# Mutating a minibinder against a bacterial thioredoxin-like protein

The target is a bacterial thioredoxin-like fold domain-containing protein.

Target sequence: MHIEVIGLDPPCVKCNKLLENAKKAVQTLGIDANVEKKWTLSKEIRNKYGLLLSPALVIDGVVVAQGKVYTSKRIASLLS

Starting binder sequence: SEAEAIFLLLYELSQSAINDAQEELGADEEDLSRRTKRRVVRRARRIFRRERRRANRRMGGKINRRDADEVFDLVASRFMAQ

Predicted structure:
Amino acid sequence: MHIEVIGLDPPCVKCNKLLENAKKAVQTLGIDANVEKKWTLSKEIRNKYGLLLSPALVIDGVVVAQGKVYTSKRIASLLS
Amino acid sequence: SEAEAIFLLLYELSQSAINDAQEELGADEEDLSRRTKRRVVRRARRIFRRERRRANRRMGGKINRRDADEVFDLVASRFMAQ
Repeated sequence: MHIEVIGLDPPCVKCNKLLENAKKAVQTLGIDANVEKKWTLSKEIRNKYGLLLSPALVIDGVVVAQGKVYTSKRIASLLS
Repeated sequence: SEAEAIFLLLYELSQSAINDAQEELGADEEDLSRRTKRRVVRRARRIFRRERRRANRRMGGKINRRDADEVFDLVASRFMAQ
């Protein structure tokens, strides 16, 4: 399972909060998931997903949220 | 290209301005009311216009004000739709 937290560079408060929430959800569930932080305007992300609203959450290649910060509870629900 | 690079810069400045405005207004909930989103956009537009002027000076006047406002309006419209 791959989770991408996509945000601004340098990171903003919202970007950091979403990353923290994603890591907490994974830890709470005790699942084997790779949480990676990536830049919205990188060639990789633009090629894969286009121009996202930051911060964005992607779970196994599916953009589940952009431009908002999901709580760790909501992220855990999506991973369950 | 130079046009693409300017567009991407403006896109990032627009998102940064919206995020900074949210922080300044304490509007960081998962679901924002339409009224709160409008407050964020109004504050963000002022931040964005300041940052556009600074970036324009650094780039020797290459950043057109009308084009920059169009990029901001695009990002703000997407933010309002969330």

All structures and binding outcomes described here are computed predictions, not measurements.

## 1. E12→I

What happens when isoleucine replaces E12 in the binder's first helix?

Result: Predicted affinity is lower, so the starting design remains the baseline. Glutamate hydrogen-bonds to the backbone of target D9 and rests against W39 and L41, whereas isoleucine keeps only the L41 contact. Its side chain also branches at the β-carbon, close to the backbone, which may suit the helix poorly.

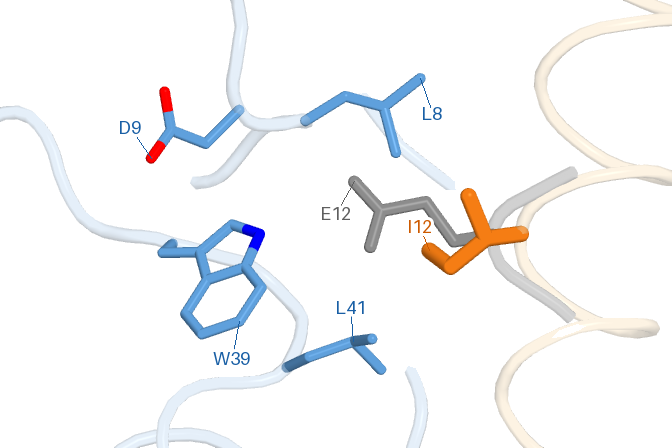
E12→I beside target L8, D9, W39 and L41, with the old side chain gray, the new one orange and target residues blue. Only one of the repeated predictions is pictured each time, with dashes for its possible hydrogen bonds; a bond that most other predictions lack is treated as absent in the text.

## 2. E12→P

How does proline fare at the same position?

Result: The modelled interaction gets weaker, and the candidate is dropped. Proline likewise touches only target L41, and farther along the helix binder E23 loses contact with target V13. Lacking a backbone amide hydrogen, proline may disturb the helix that carries both positions.

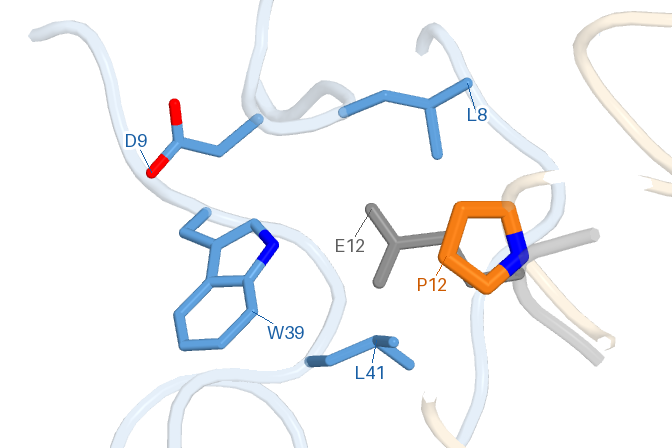
E12→P with target L8, D9, W39 and L41.

## 3. D28→I

What follows from changing D28, in a binder loop, to isoleucine?

Result: Predicted affinity is higher, and D28→I joins the baseline. Aspartate has no consistent target contact, while isoleucine just grazes target K14 and V69. Elsewhere, binder E12 stops packing against target W39. These contacts do little to explain the gain.

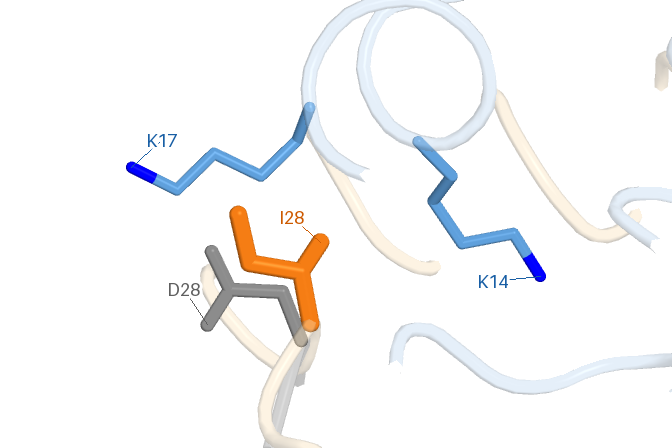
D28→I with target K14 and K17.

## 4. E30→L

How does leucine compare with E30 in the same binder loop?

Result: The predicted effect is negative, so E30 stays. Glutamate forms a salt bridge with target R74, hydrogen-bonds to the T71 backbone and lies against Y70. Leucine touches target K68 and Y70 but can make neither polar bond, which probably accounts for the decline. Binder E12 regains its packing against target W39.

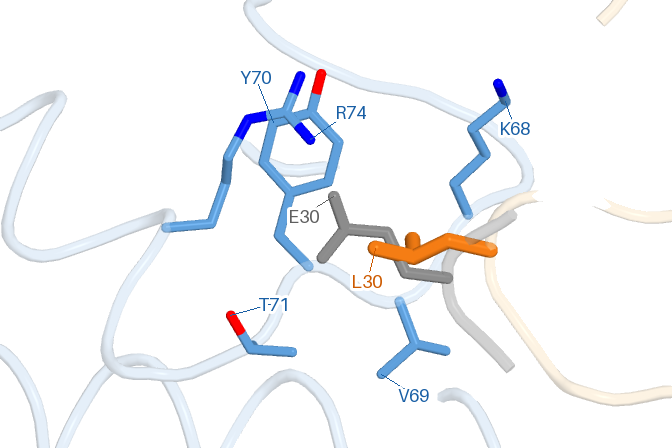
E30→L among target K68, V69, Y70, T71 and R74.

## 5. E12→V

What does valine do in place of binder E12?

Result: Predicted affinity is lower, and the baseline stands. Hydrogen bonds to target W39 and the D9 backbone disappear, leaving the L41 contact. Valine is β-branched like isoleucine, so a poor fit to the helix is again plausible.

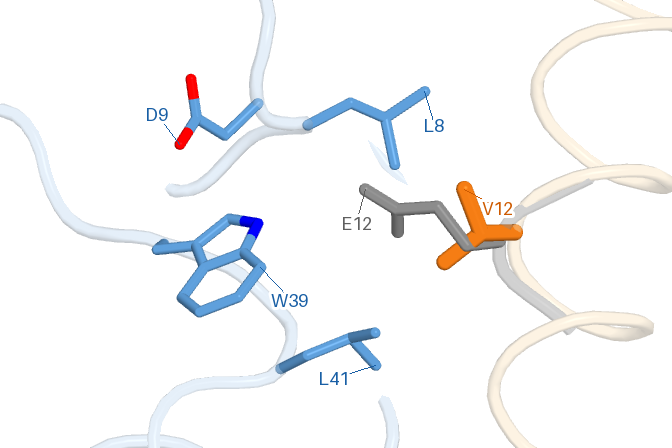
E12→V near target L8, D9, W39 and L41.

## 6. S16→R

What if S16, in the binder's first helix, becomes arginine?

Result: The modelled interaction gets stronger, and S16→R is carried forward with D28→I. Serine only brushes target L8. Arginine lies against target L8 and P10 and hydrogen-bonds to the backbone of D9 and P10. Its length and hydrogen-bond donors appear to engage a target loop largely beyond serine's reach.

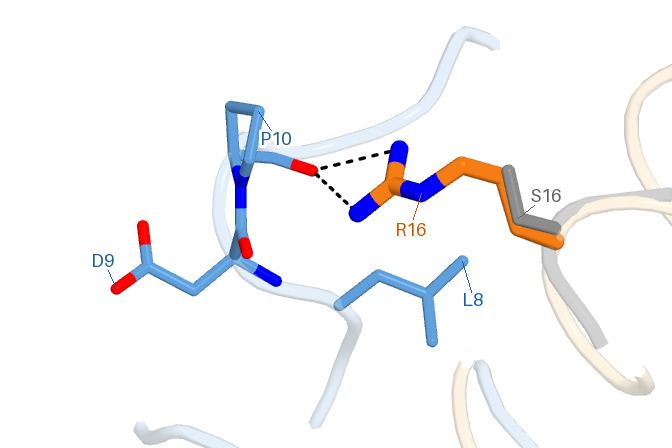
S16→R with target L8, D9 and P10.

## 7. E30→I

How does the binder respond to isoleucine at loop position 30?

Result: This candidate has lower predicted affinity and is set aside. Isoleucine contacts target V69 and Y70 but gives up the R74 salt bridge and the T71 backbone hydrogen bond. As with leucine, nonpolar contact seems an inadequate substitute for those bonds.

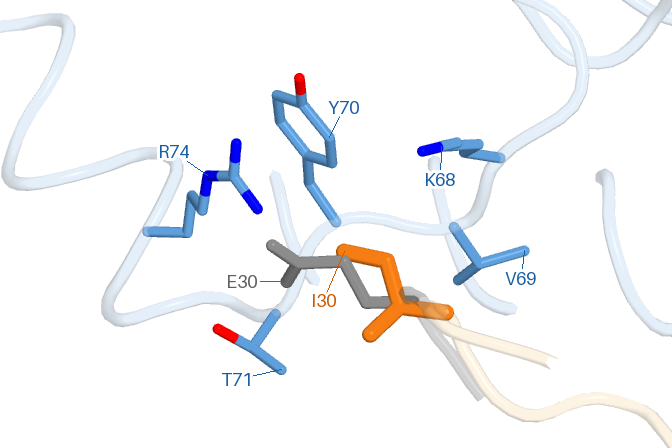
E30→I among target K68, V69, Y70, T71 and R74.

## 8. E12→F

What comes of placing phenylalanine at binder position 12?

Result: Predicted affinity is about the same, and the baseline keeps E12. The ring meets target L8, replacing glutamate's W39 hydrogen bond and L41 contact. Binder L8 also loses target L41, and binder R16 loses its bond to target D9 and its packing against P10. The new contact may offset these losses, or they may matter little.

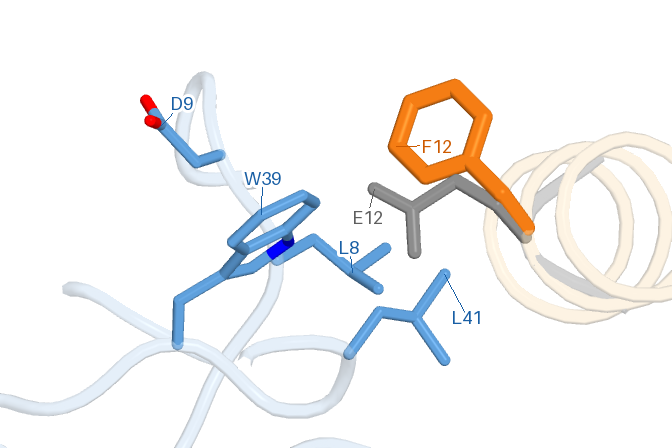
E12→F beside target L8, D9, W39 and L41.

## 9. L8→I

Does it matter if L8, in the binder's first helix, becomes its isomer isoleucine?

Result: The modelled interaction gets weaker, so leucine is retained. Leucine spans target L41 and R46, while isoleucine reaches only L41. Since the two are equal in size and similarly hydrophobic, shape is the likely difference.

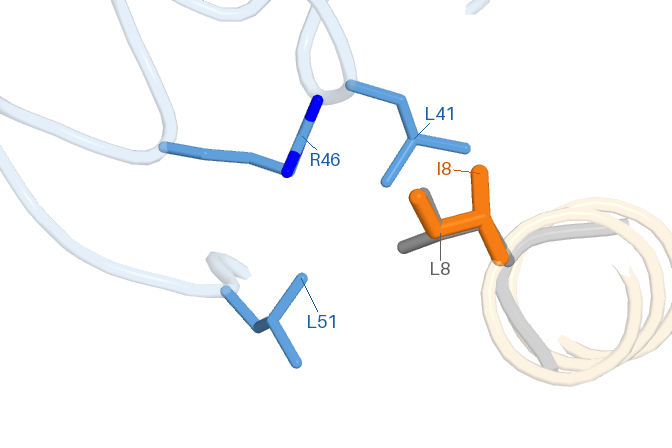
Binder L8→I with target L41, R46 and L51.

## 10. E12→D

What is the effect of shortening binder E12 to aspartate?

Result: The predicted effect is roughly neutral, and the mutation is not adopted. Aspartate keeps the negative charge and the contact with target L41 but loses the hydrogen bond to W39. That bond appears dispensable in this baseline.

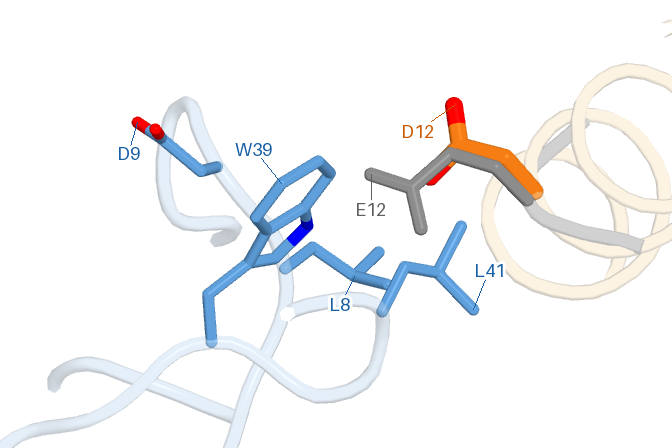
E12→D near target L8, D9, W39 and L41.

## 11. E23→I

How does isoleucine perform in place of E23 in the binder's first helix?

Result: The modelled interaction is essentially unchanged, and E23 stays. Both side chains rest against target V13. A nonpolar partner might seem a natural match for valine, but glutamate's methylene groups apparently serve about as well.

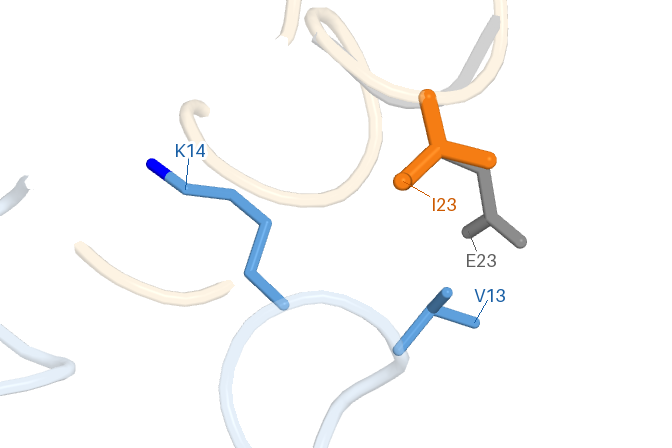
E23→I with target V13 and K14.

## 12. N19→W

What happens when tryptophan replaces N19 in the binder's first helix?

Result: Predicted affinity is far lower, and the candidate is rejected. Both residues contact target C12 and K14, but only asparagine hydrogen-bonds to K14. Losses also spread along the helix: binder E12 loses its bond to target W39, binder R16 its packing against target P10, and binder E23 its contact with target V13. This suggests that the large ring does not fit and displaces its neighbours.

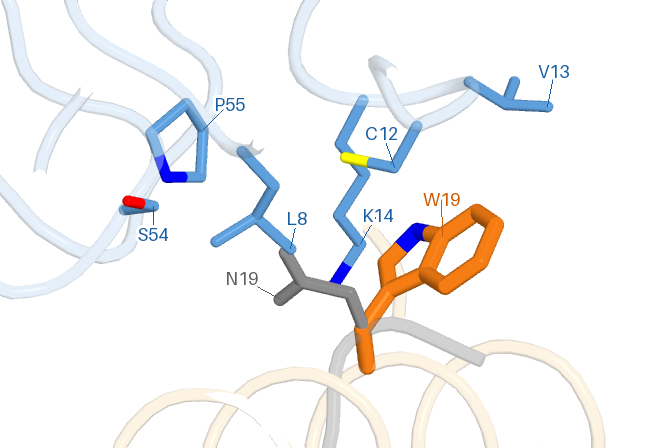
N19→W among target L8, C12, V13, K14, S54 and P55.

## 13. R16→M

How does methionine compare with arginine at binder position 16?

Result: The mutation has a negative predicted effect, so R16 remains. Methionine merely skims target L8, D9 and P10, without arginine's close packing or backbone hydrogen bonds. A long side chain alone seems insufficient, and the polar tip may be what holds arginine against this loop.

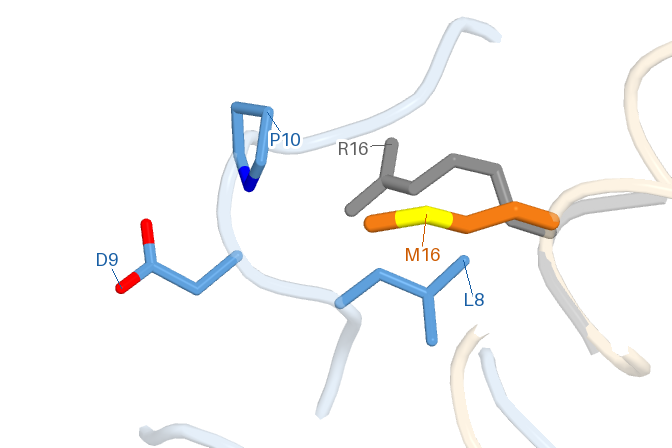
R16→M beside target L8, D9 and P10.

## 14. E12→Q

What if binder E12 becomes its uncharged counterpart, glutamine?

Result: Predicted affinity holds about level, leaving the baseline as it is. Glutamine preserves the hydrogen bond to target W39 and the L41 contact. It also bonds to the target D9 backbone, while binder R16 loses its own bond there, so one donor may simply replace another. The negative charge appears unnecessary.

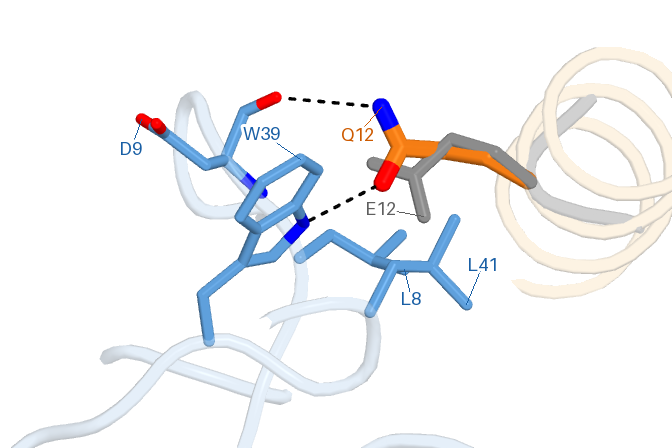
E12→Q with target L8, D9, W39 and L41.

## 15. R78→I

What does isoleucine do in place of R78 in the binder's third helix?

Result: The modelled interaction gets much weaker, and R78 is kept. Arginine lies against target L53 while hydrogen-bonding to Q66 and the L51 backbone. Isoleucine retains only the L53 contact. Binder Q82 shifts from target L53 to Q66, binder F79 settles against target L53, and binder R16 loses its bond to target D9. The rearranged packing apparently cannot replace the missing hydrogen bonds.

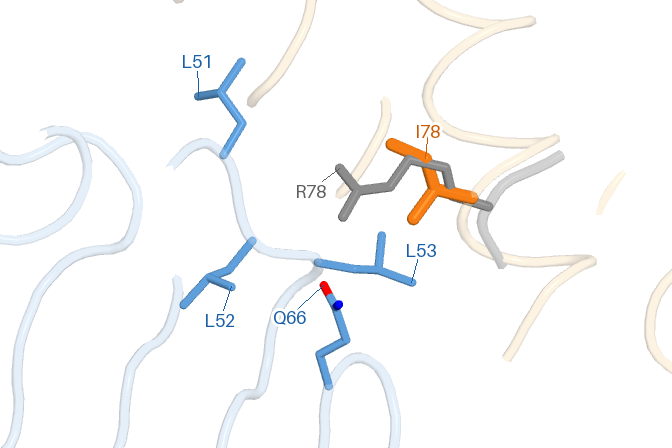
R78→I with target L51, L52, L53 and Q66.

## 16. F7→L

How does leucine fare in place of F7 in the binder's first helix?

Result: The predicted effect is negative, and phenylalanine stays. Its ring rests on target L51, whereas leucine makes no lasting target contact, probably because it has less reach. Binder E12 also loses its hydrogen bond to target W39.

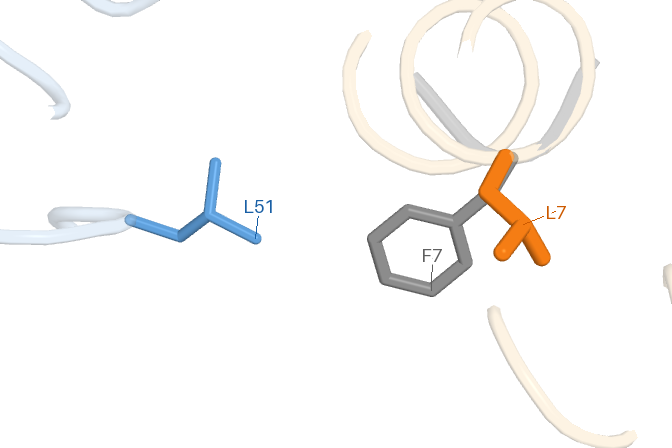
F7→L beside target L51.

## 17. F79→W

What follows from changing F79, in the binder's third helix, to tryptophan?

Result: Predicted affinity is higher, and F79→W enters the baseline. Phenylalanine makes only glancing contact with target L53. Tryptophan sits against target G67 and hydrogen-bonds to its backbone. Glycine leaves the backbone accessible, and tryptophan has a ring NH that phenylalanine lacks, which plausibly explains the gain. It comes even though binder R16 loses its bond to target D9 and its packing against P10.

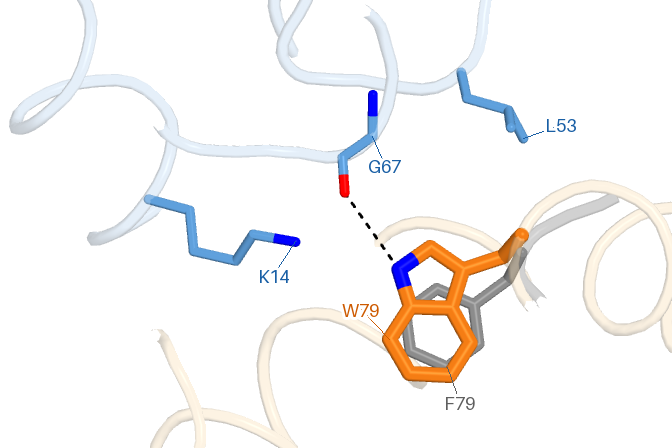
F79→W with target K14, L53 and G67.

## Which design ranks highest?

The best design combines D28→I, S16→R and F79→W. Its predicted affinity is far higher than that of the starting binder, and its interface is modelled with confidence.

Final binder sequence: SEAEAIFLLLYELSQRAINDAQEELGAIEEDLSRRTKRRVVRRARRIFRRERRRANRRMGGKINRRDADEVFDLVASRWMAQ

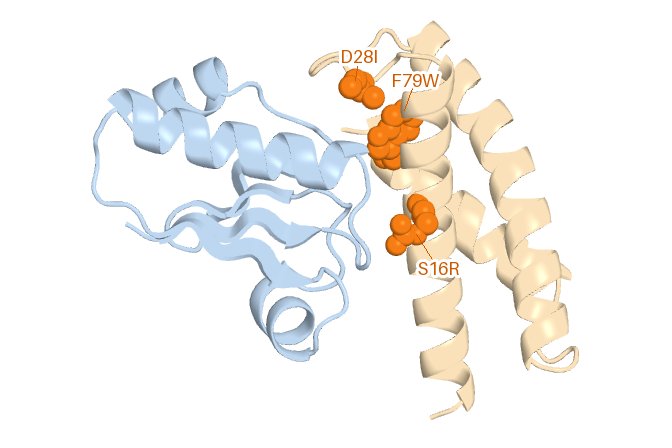
The whole final complex, with the target pale blue, the binder pale orange and the side chains that differ from the start as orange spheres.

## What does this target want from a binder?

The predictions favor side chains that hydrogen-bond to the backbone of the target's loops while also packing against them. In the final binder, R16 bonds to target P10, E30 to target T71, R78 to target L51 and W79 to target G67. Binder E30 also pairs with target R74, and binder R78 bonds to target Q66. Isoleucine is favored over aspartate at binder position 28, for reasons the contacts leave unclear.

Along the binder's first helix, the predictions favor an aromatic ring at position 7 for target L51, leucine at 8 for target L41 and R46, and a compact polar residue at 19 for target K14. Binder E4, Y11, Q15, Q22, D31 and Q82 add salt bridges or hydrogen bonds, but no candidate tests them.

Binder position 23 tolerates isoleucine, and position 12 tolerates phenylalanine, aspartate and glutamine. Proline, valine and isoleucine at 12 lower predicted affinity, although those three are tested without R16 and the tolerated three with it, so the baseline may contribute to the difference.

The predictions argue against nonpolar replacements at binder positions 16 and 30, and most strongly against a bulky ring at 19 or trading arginine for isoleucine at 78.